User: The starting design is a 70-residue minibinder against thioredoxin from a Lentisphaerota bacterium. How does it sit?

Target: MASIKEWDVKSFEEATASGVALVDFFAVWCGPCKMMMSVLEEAVAEFDESQVKVGKINIDECRELAVQYGIRTIPTFILFKDGQVADKLIGVQSRKALTNMIAGALE

Starting binder: PSEDELRQIIFSKAGRTYKILKDIIENSDDEEKKRRAREILEEFQSINVPDLSLELVDEFLRLAEELRNQ

Folding the sequences together gives this model.
């Protein structure tokens, strides 16, 4: 099953360069982000590592990425497909919203 | 400042607020100070991030700094 890895800028760029990748932008001070980590774990359990790479970006440690992707609030989920932003979900999301986002990219 | 710049300033101040309060909780010898820090942090973390304005984060940052300096 896919695991959620904490990425830095380099590993983010490597992971999102091709295939399907899901990124969770968060901060340690964000209570809703912490709650969403469990929901994200449940959602990604439906997929394996060959289908989707899943990572999280701490906006306080990777400010450059938060600016580059226009992160105005957290949590924010961005789905990459073949090096391009394919979908985005802003704020607290259901497990189903996250699984639908991933499944849509795999079609 | 632009909306994007304002959001980054708010995020930076939120990070500072969290760091100050966590340091008190983990390292202070003053049990009352630690209890107050936990109360403030719990309230702060309950805020939905879209609702976190500059005025609101500045208030929490001030509370954290005042508590640290007691």
């Amino acid at each position: 099953m896919a695991s959620i890895k904490e990425w830095d800028v380099k590993s983010f760029e490597e992971a999102t360069a091709s295939g399907v990748a899901l990124v969770d932008f968060f901060a340690v001070w964000c209570g809703p982000c912490k709650m969403m980590m469990s929901v994200l774990e449940e959602a990604v359990a439906e997929f394996d590592e060959s289908q989707v790479k899943v990572g999280k970006i701490n906006i306080d440690e990777c400010r450059e990425l938060a600016v580059q992707y226009g992160i105005r609030t957290i949590p924010t989920f961005i789905l990459f497909k073949d090096g391009q932003v394919a979908d985005k979900l802003i704020g607290v999301q259901s497990r189903k919203a996250l699984t639908n986002m991933i499944a849509g990219a795999l079609e | 400042p632009s909306e994007d710049e304002l959001r980054q300033i708010i995020f930076s101040k939120a990070g500072r607020t969290y760091k100050i309060l966590k340091d008190i909780i983990e390292n202070s010898d003053d049990e009352e100070k630690k209890r107050r820090a936990r109360e403030i942090l719990e309230e702060f973390q309950s805020i939905n991030v879209p609702d976190l304005s500059l005025e609101l984060v500045d208030e929490f940052l001030r509370l954290a700094e005042e508590l640290r300096n007691q």

Advisor: All structures and mutation effects here are computed predictions, not measurements. On the binder's first helix, Glu3, Asp4 and Arg7 gather around target Arg72, with Asp4 forming a salt bridge. Gln8 touches target Val67 and hydrogen-bonds to the Ile71 backbone. Phe11 lies among target Trp29, Ile59, Ile71, Arg72 and Thr73, while Ala14 and Tyr18 also meet Trp29.

On the binder's second helix, Gln45 shares a backbone hydrogen bond with target Gly31. In the following loop, Val49 rests against target Trp29, Cys30, Thr73 and Ile74, and Pro50 against Thr73. This design is the current lead.

User: Is binding gained or reduced with the binder mutations Gly15 to Phe and Val49 to Asp?

Advisor: Greatly reduced, in the prediction, with no reliable bound arrangement. Gly15 only grazes target Trp29 and Asp60, whereas Val49 is well packed. Burying a charge in its place is plausibly costly, though the new ring may contribute.

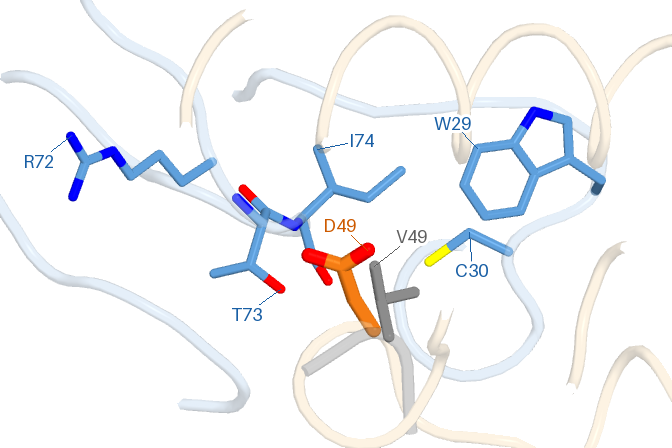
Val49 to Asp, overlaid on the lead's pose near target Trp29 and Ile74, with the old side chain gray, the new orange and target residues blue. Here and below, any dashes link polar atoms that lie close in one sampled model; the text follows the consensus of the predictions, so the two can differ.

User: Where does Phe11 to Met with Val49 to Gln belong: stronger binder, weaker binder or no change?

Advisor: A far weaker predicted binder, which cannot be placed confidently. Both original side chains make broad nonpolar contacts that flexible methionine and polar glutamine may not reproduce.

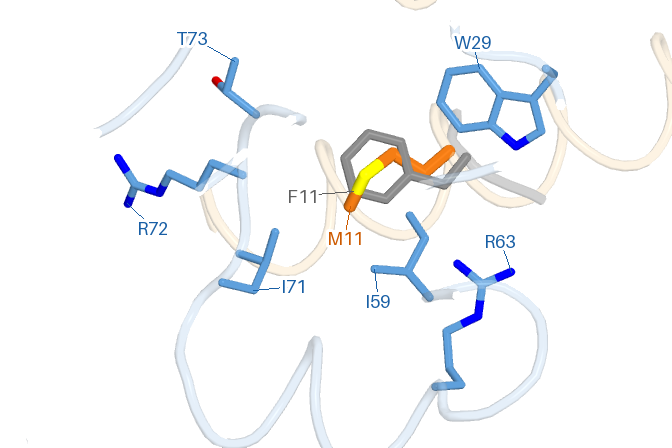
Phe11 to Met beside target Trp29, Ile59 and Ile71.

User: Would Ala14 to Phe with Gln45 to Ile tighten or loosen the grip?

Advisor: It is expected to loosen it sharply, and no dependable complex emerges. Phenylalanine may crowd target Trp29 where alanine fits. Gln45 bonds through its backbone, so isoleucine's effect is harder to read.

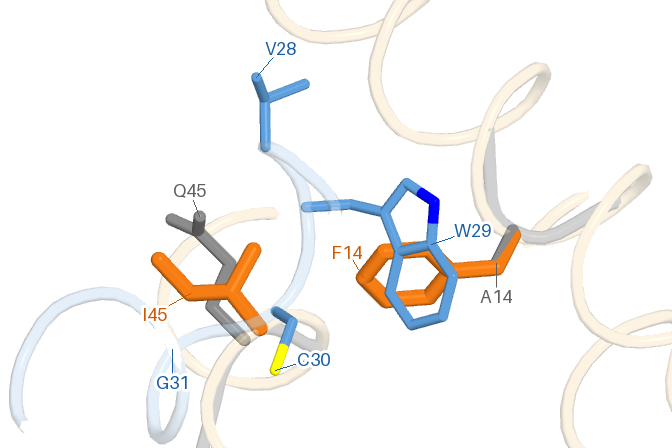
Gln45 to Ile and Ala14 to Phe, overlaid on the lead's pose near target Trp29 and Gly31.

User: Do Tyr18 to Ala and Leu52 to Trp improve complementarity?

Advisor: No, modelled binding worsens greatly, and the placement becomes uncertain. Alanine removes a ring lying against target Val28 and Trp29, while tryptophan adds bulk where Leu52 only brushes Trp29. Either could be responsible.

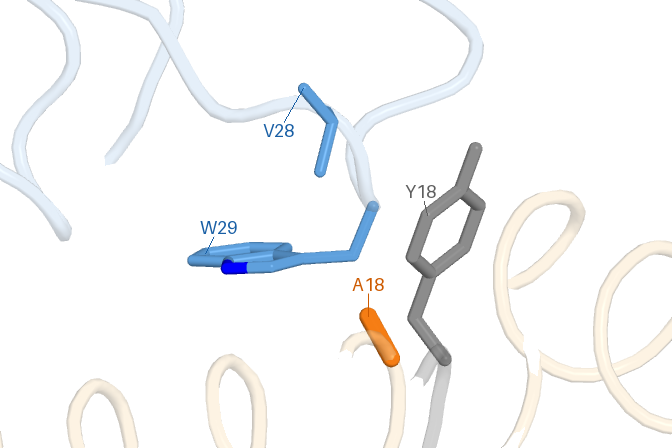
Tyr18 to Ala beside target Val28 and Trp29.

User: Are Glu3 to Gln, Asp4 to Gln and Ala14 to Tyr favourable or unfavourable together?

Advisor: Strongly unfavourable for predicted binding, with no convincing pose. Glutamines cannot form salt bridges with target Arg72, and tyrosine may be too large beside Trp29.

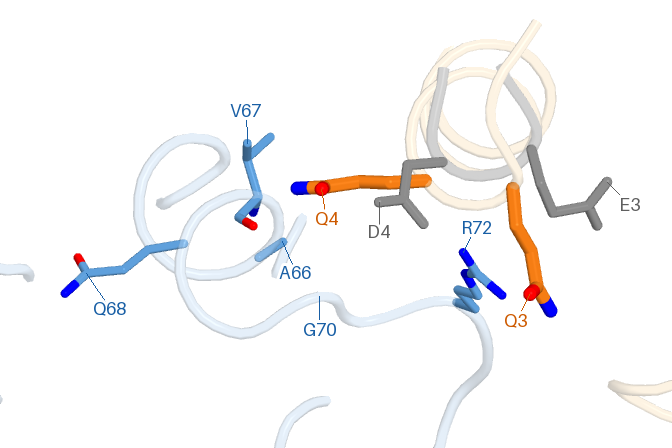
Glu3 to Gln and Asp4 to Gln, overlaid on the lead's pose near target Arg72.

User: Is Tyr18 to Phe with Val49 to Lys deleterious?

Advisor: Yes, severely so in the prediction, which finds no settled placement. Phenylalanine retains a ring, so suspicion falls more on lysine, long and charged where valine meets target Trp29 and Ile74. This candidate cannot separate them.

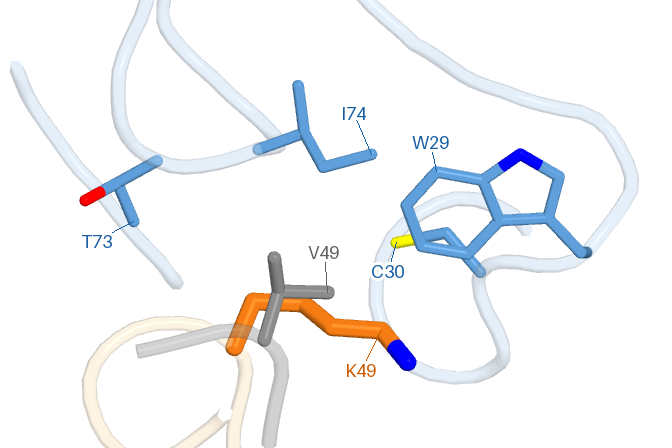
Val49 to Lys beside target Trp29, Cys30, Thr73 and Ile74.

User: Do Phe11 to Asn and Val49 to Ile gain or lose binding?

Advisor: They lose a great deal of predicted binding. Ile49 keeps valine's partners, but Asn11 retains only target Trp29, suggesting that the missing ring matters. The binder's Glu3 and Gln8 also lose contacts, although Gln45 gains some.

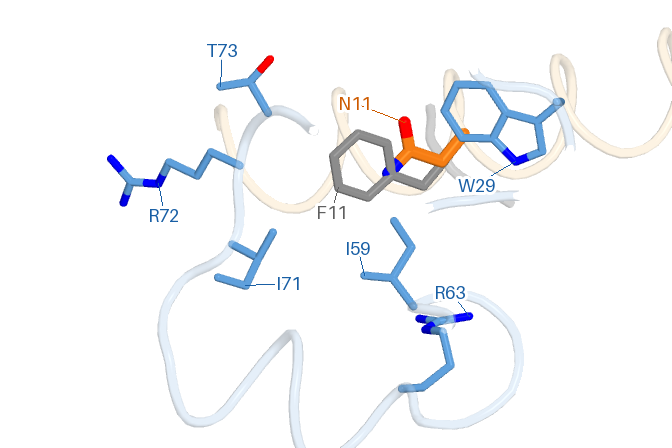
Phe11 to Asn beside target Trp29, Ile59 and Ile71.

User: Sort Asp4 to Glu, Ala14 to Lys and Tyr18 to Arg, taken together: stronger, weaker or unchanged?

Advisor: Much weaker, as computed, without a trustworthy pose. Long, positively charged side chains probably suit the surface of target Trp29 poorly. Glutamate keeps the charge facing target Arg72 but changes its reach.

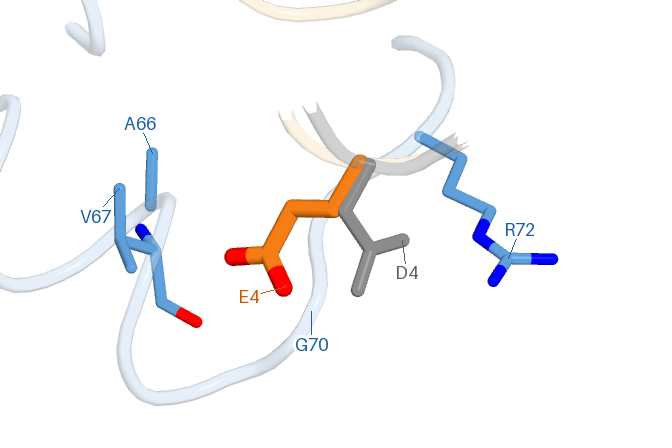
Asp4 to Glu, overlaid on the lead's pose near target Gly70 and Arg72.

User: Would Gln8 to Leu and Phe11 to Leu tighten or loosen the hold?

Advisor: Loosen it, by prediction. Leu8 touches target Ala66 and Val67 but cannot make glutamine's hydrogen bond to Ile71. Leu11 keeps target Trp29, Ile59 and Ile71 while losing Arg72 and Thr73. Binder Gln45 also trades its Gly31 bond for one to the Trp29 backbone. Hydrophobicity alone seems insufficient.

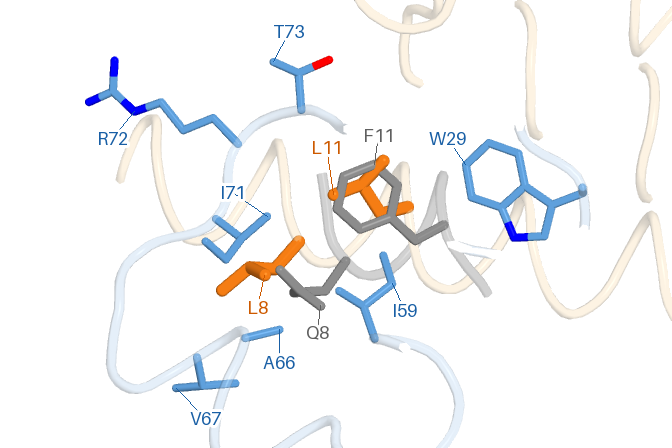
Gln8 to Leu and Phe11 to Leu beside target Trp29, Val67 and Ile71.

User: Do Ser12 to Ala, Gly15 to His and Val49 to Thr improve the fit?

Advisor: Yes, predicted binding improves, and this candidate becomes the current lead. His15 rests against target Trp29 and Asp60, which glycine hardly reaches. Thr49, shaped like valine but bearing a hydroxyl, keeps target Trp29 and Ile74 and adds a hydrogen bond to the Ile74 backbone, giving up Cys30 and Thr73. Ala12, like serine, only grazes target Arg63, and binder Phe11 loses Thr73. The new packing and hydrogen bond may both help.

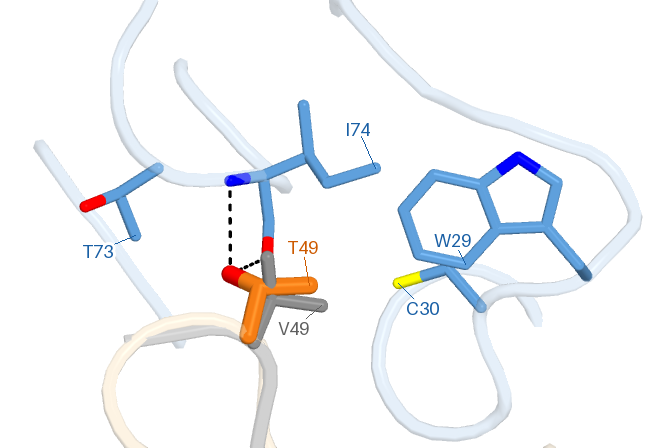
Val49 to Thr beside target Trp29, Thr73 and Ile74.

User: On that lead, is Phe11 to Asn with Ile47 to Thr favourable or unfavourable?

Advisor: Very unfavourable, as modelled. Asn11 again holds only target Trp29, and Thr47 loses a faint contact with target Pro32. Binder Glu3's packing and Gln8's hydrogen bond disappear too. The repeated pattern points toward the lost ring.

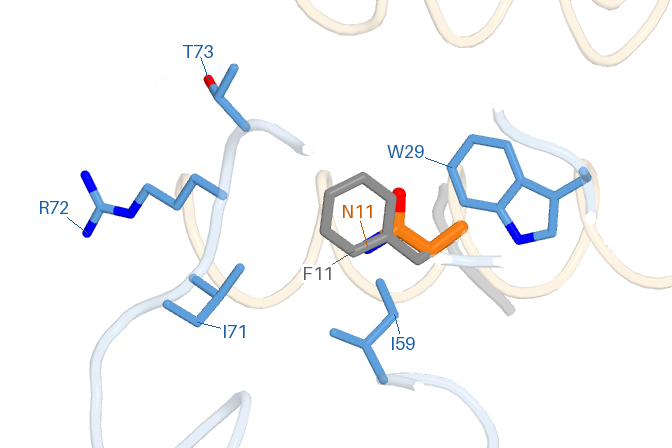
Phe11 to Asn beside target Trp29, Ile59 and Arg72.

User: Are Phe44 to Leu and Gln45 to Met deleterious?

Advisor: No, they are predicted to be advantageous, and both join the current lead. Position 44 still only brushes target Trp29. Met45 keeps the Trp29 packing and Gly31 backbone bond that glutamine has in the preceding lead, but loses a hydrogen bond to target Val28. A less polar neighbour may suit tryptophan, though the contacts do not explain the gain.

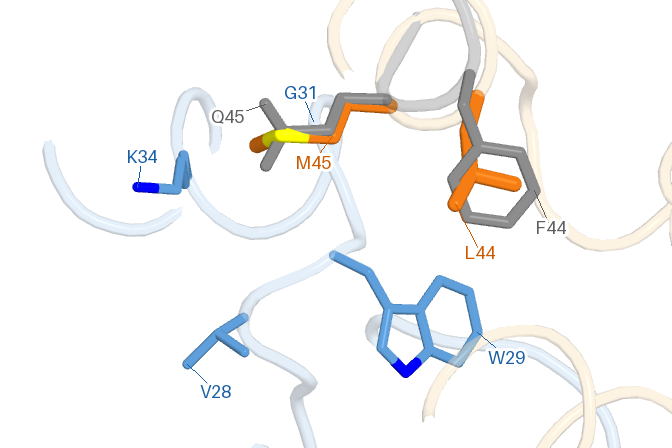
Phe44 to Leu and Gln45 to Met beside target Val28, Trp29 and Gly31.

User: Is binding gained or reduced with Thr49 to Val and Leu52 to Val?

Advisor: Reduced, according to the prediction. Val49 regains target Thr73 but forfeits the Ile74 hydrogen bond, which suggests the hydroxyl is useful. However, Val52 also loses leucine's light touch on target Trp29, and binder Pro50 leaves Thr73, while Met45 adds packing against Gly31.

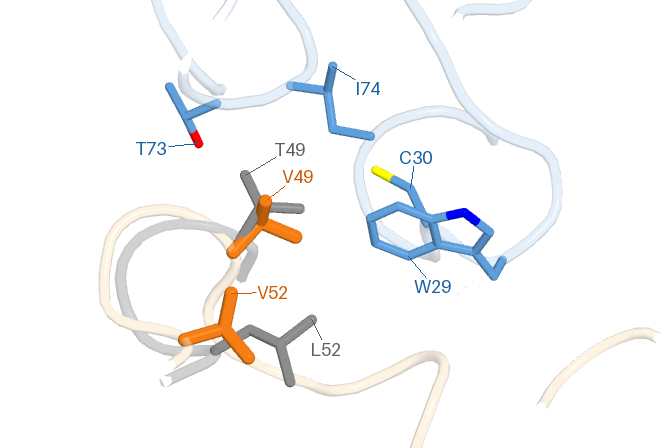
Thr49 to Val and Leu52 to Val beside target Trp29, Thr73 and Ile74.

User: Which bin takes Tyr18 to Leu with Leu44 to Ala: stronger, weaker or unchanged?

Advisor: Far weaker in predicted binding, with no clear docking position. Leucine may cover target Val28 and Trp29 less well than a flat ring, and Ala44 might weaken the binder's own packing.

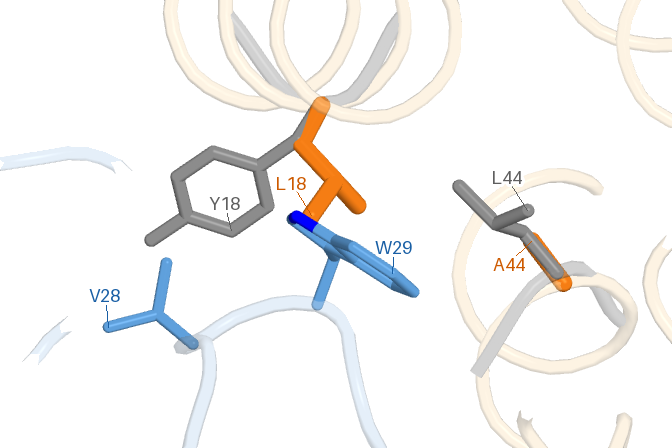
Tyr18 to Leu and Leu44 to Ala, overlaid on the lead's pose near target Val28 and Trp29.

User: Would Arg7 to Ala with Pro50 to Ala tighten or loosen the grip?

Advisor: Tighten it, as modelled, so both mutations enter the current lead. Ala7 still touches target Arg72 but loses the hydrogen bond to its backbone, and Ala50 only skims Thr73, where proline packs. Those losses cannot explain the gain. Removing a positive charge beside Arg72 might relieve repulsion, but neither mutation is tested alone.

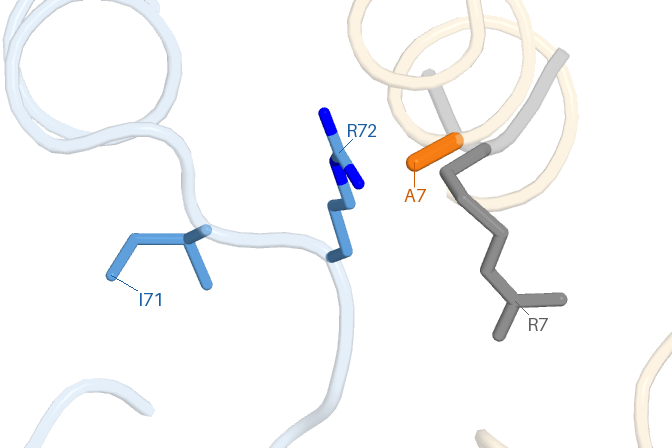
Arg7 to Ala beside target Ile71 and Arg72.

User: Do Asp4 to Glu and Ala14 to Glu improve complementarity?

Advisor: No, computed binding worsens sharply, leaving no reliable complex. Glu14 brings bulk and charge where alanine meets target Trp29, and Glu4 may alter the salt bridge to Arg72.

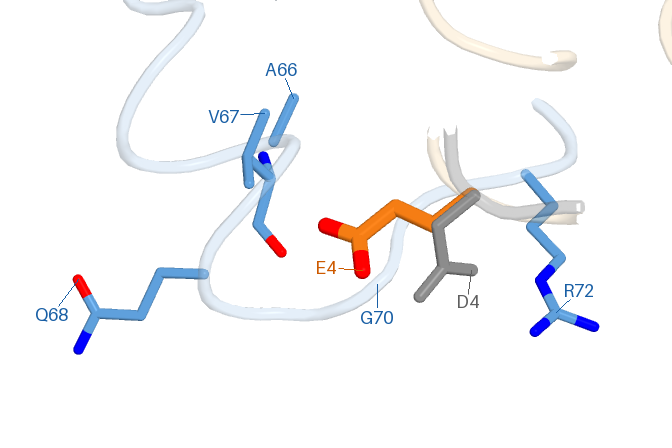
Asp4 to Glu, overlaid on the lead's pose near target Gly70 and Arg72.

User: Is Phe11 to Ala with Tyr18 to His favourable or unfavourable?

Advisor: Unfavourable for expected binding. His18 preserves the contacts with target Val28 and Trp29, but Ala11 makes only glancing ones in place of phenylalanine's packing against Trp29, Ile59, Ile71 and Arg72. That vacancy is the likelier cause.

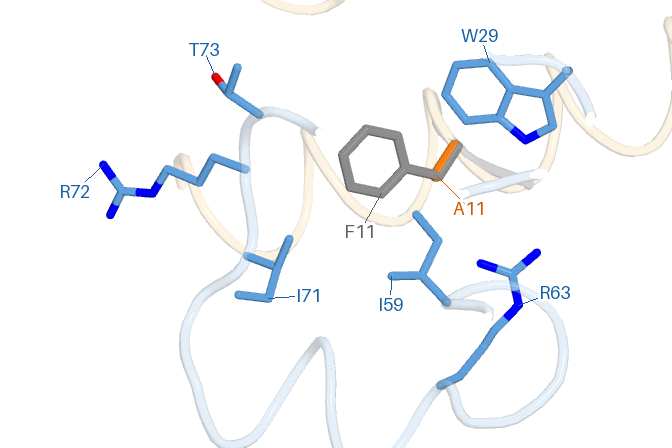
Phe11 to Ala beside target Trp29, Ile59, Ile71 and Arg72.

User: Which design is best overall, and what does this target want?

Advisor: The best combines Arg7 to Ala, Ser12 to Ala, Gly15 to His, Phe44 to Leu, Gln45 to Met, Val49 to Thr and Pro50 to Ala. Its interface is confidently modelled, and its predicted binding is far better than the starting design's.

Final binder: PSEDELAQIIFAKAHRTYKILKDIIENSDDEEKKRRAREILEELMSINTADLSLELVDEFLRLAEELRNQ

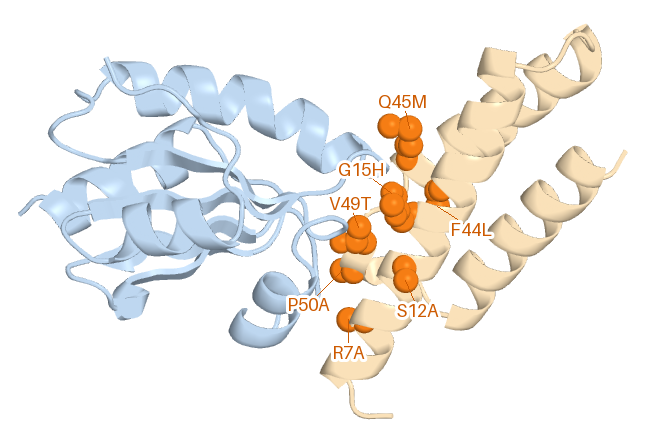
The whole final complex, with the target pale blue, the binder pale orange and side chains that differ from the start as orange spheres.

The predictions favour surrounding target Trp29 with phenylalanine at binder position 11, small alanine at 14, histidine at 15, tyrosine at 18 and methionine at 45. They also favour hydrogen bonds to the target's backbone, from Gln8 to Ile71, Met45 to Gly31 and Thr49 to Ile74. Near target Arg72, the preferred set is acidic Glu3 and Asp4, both forming salt bridges, with neutral Ala7.

Candidates fare worse when they replace Phe11 or Tyr18, enlarge Ala14, alter Asp4, or put a charged or long polar side chain at 49. Since every candidate combines mutations, each of these preferences remains an inference.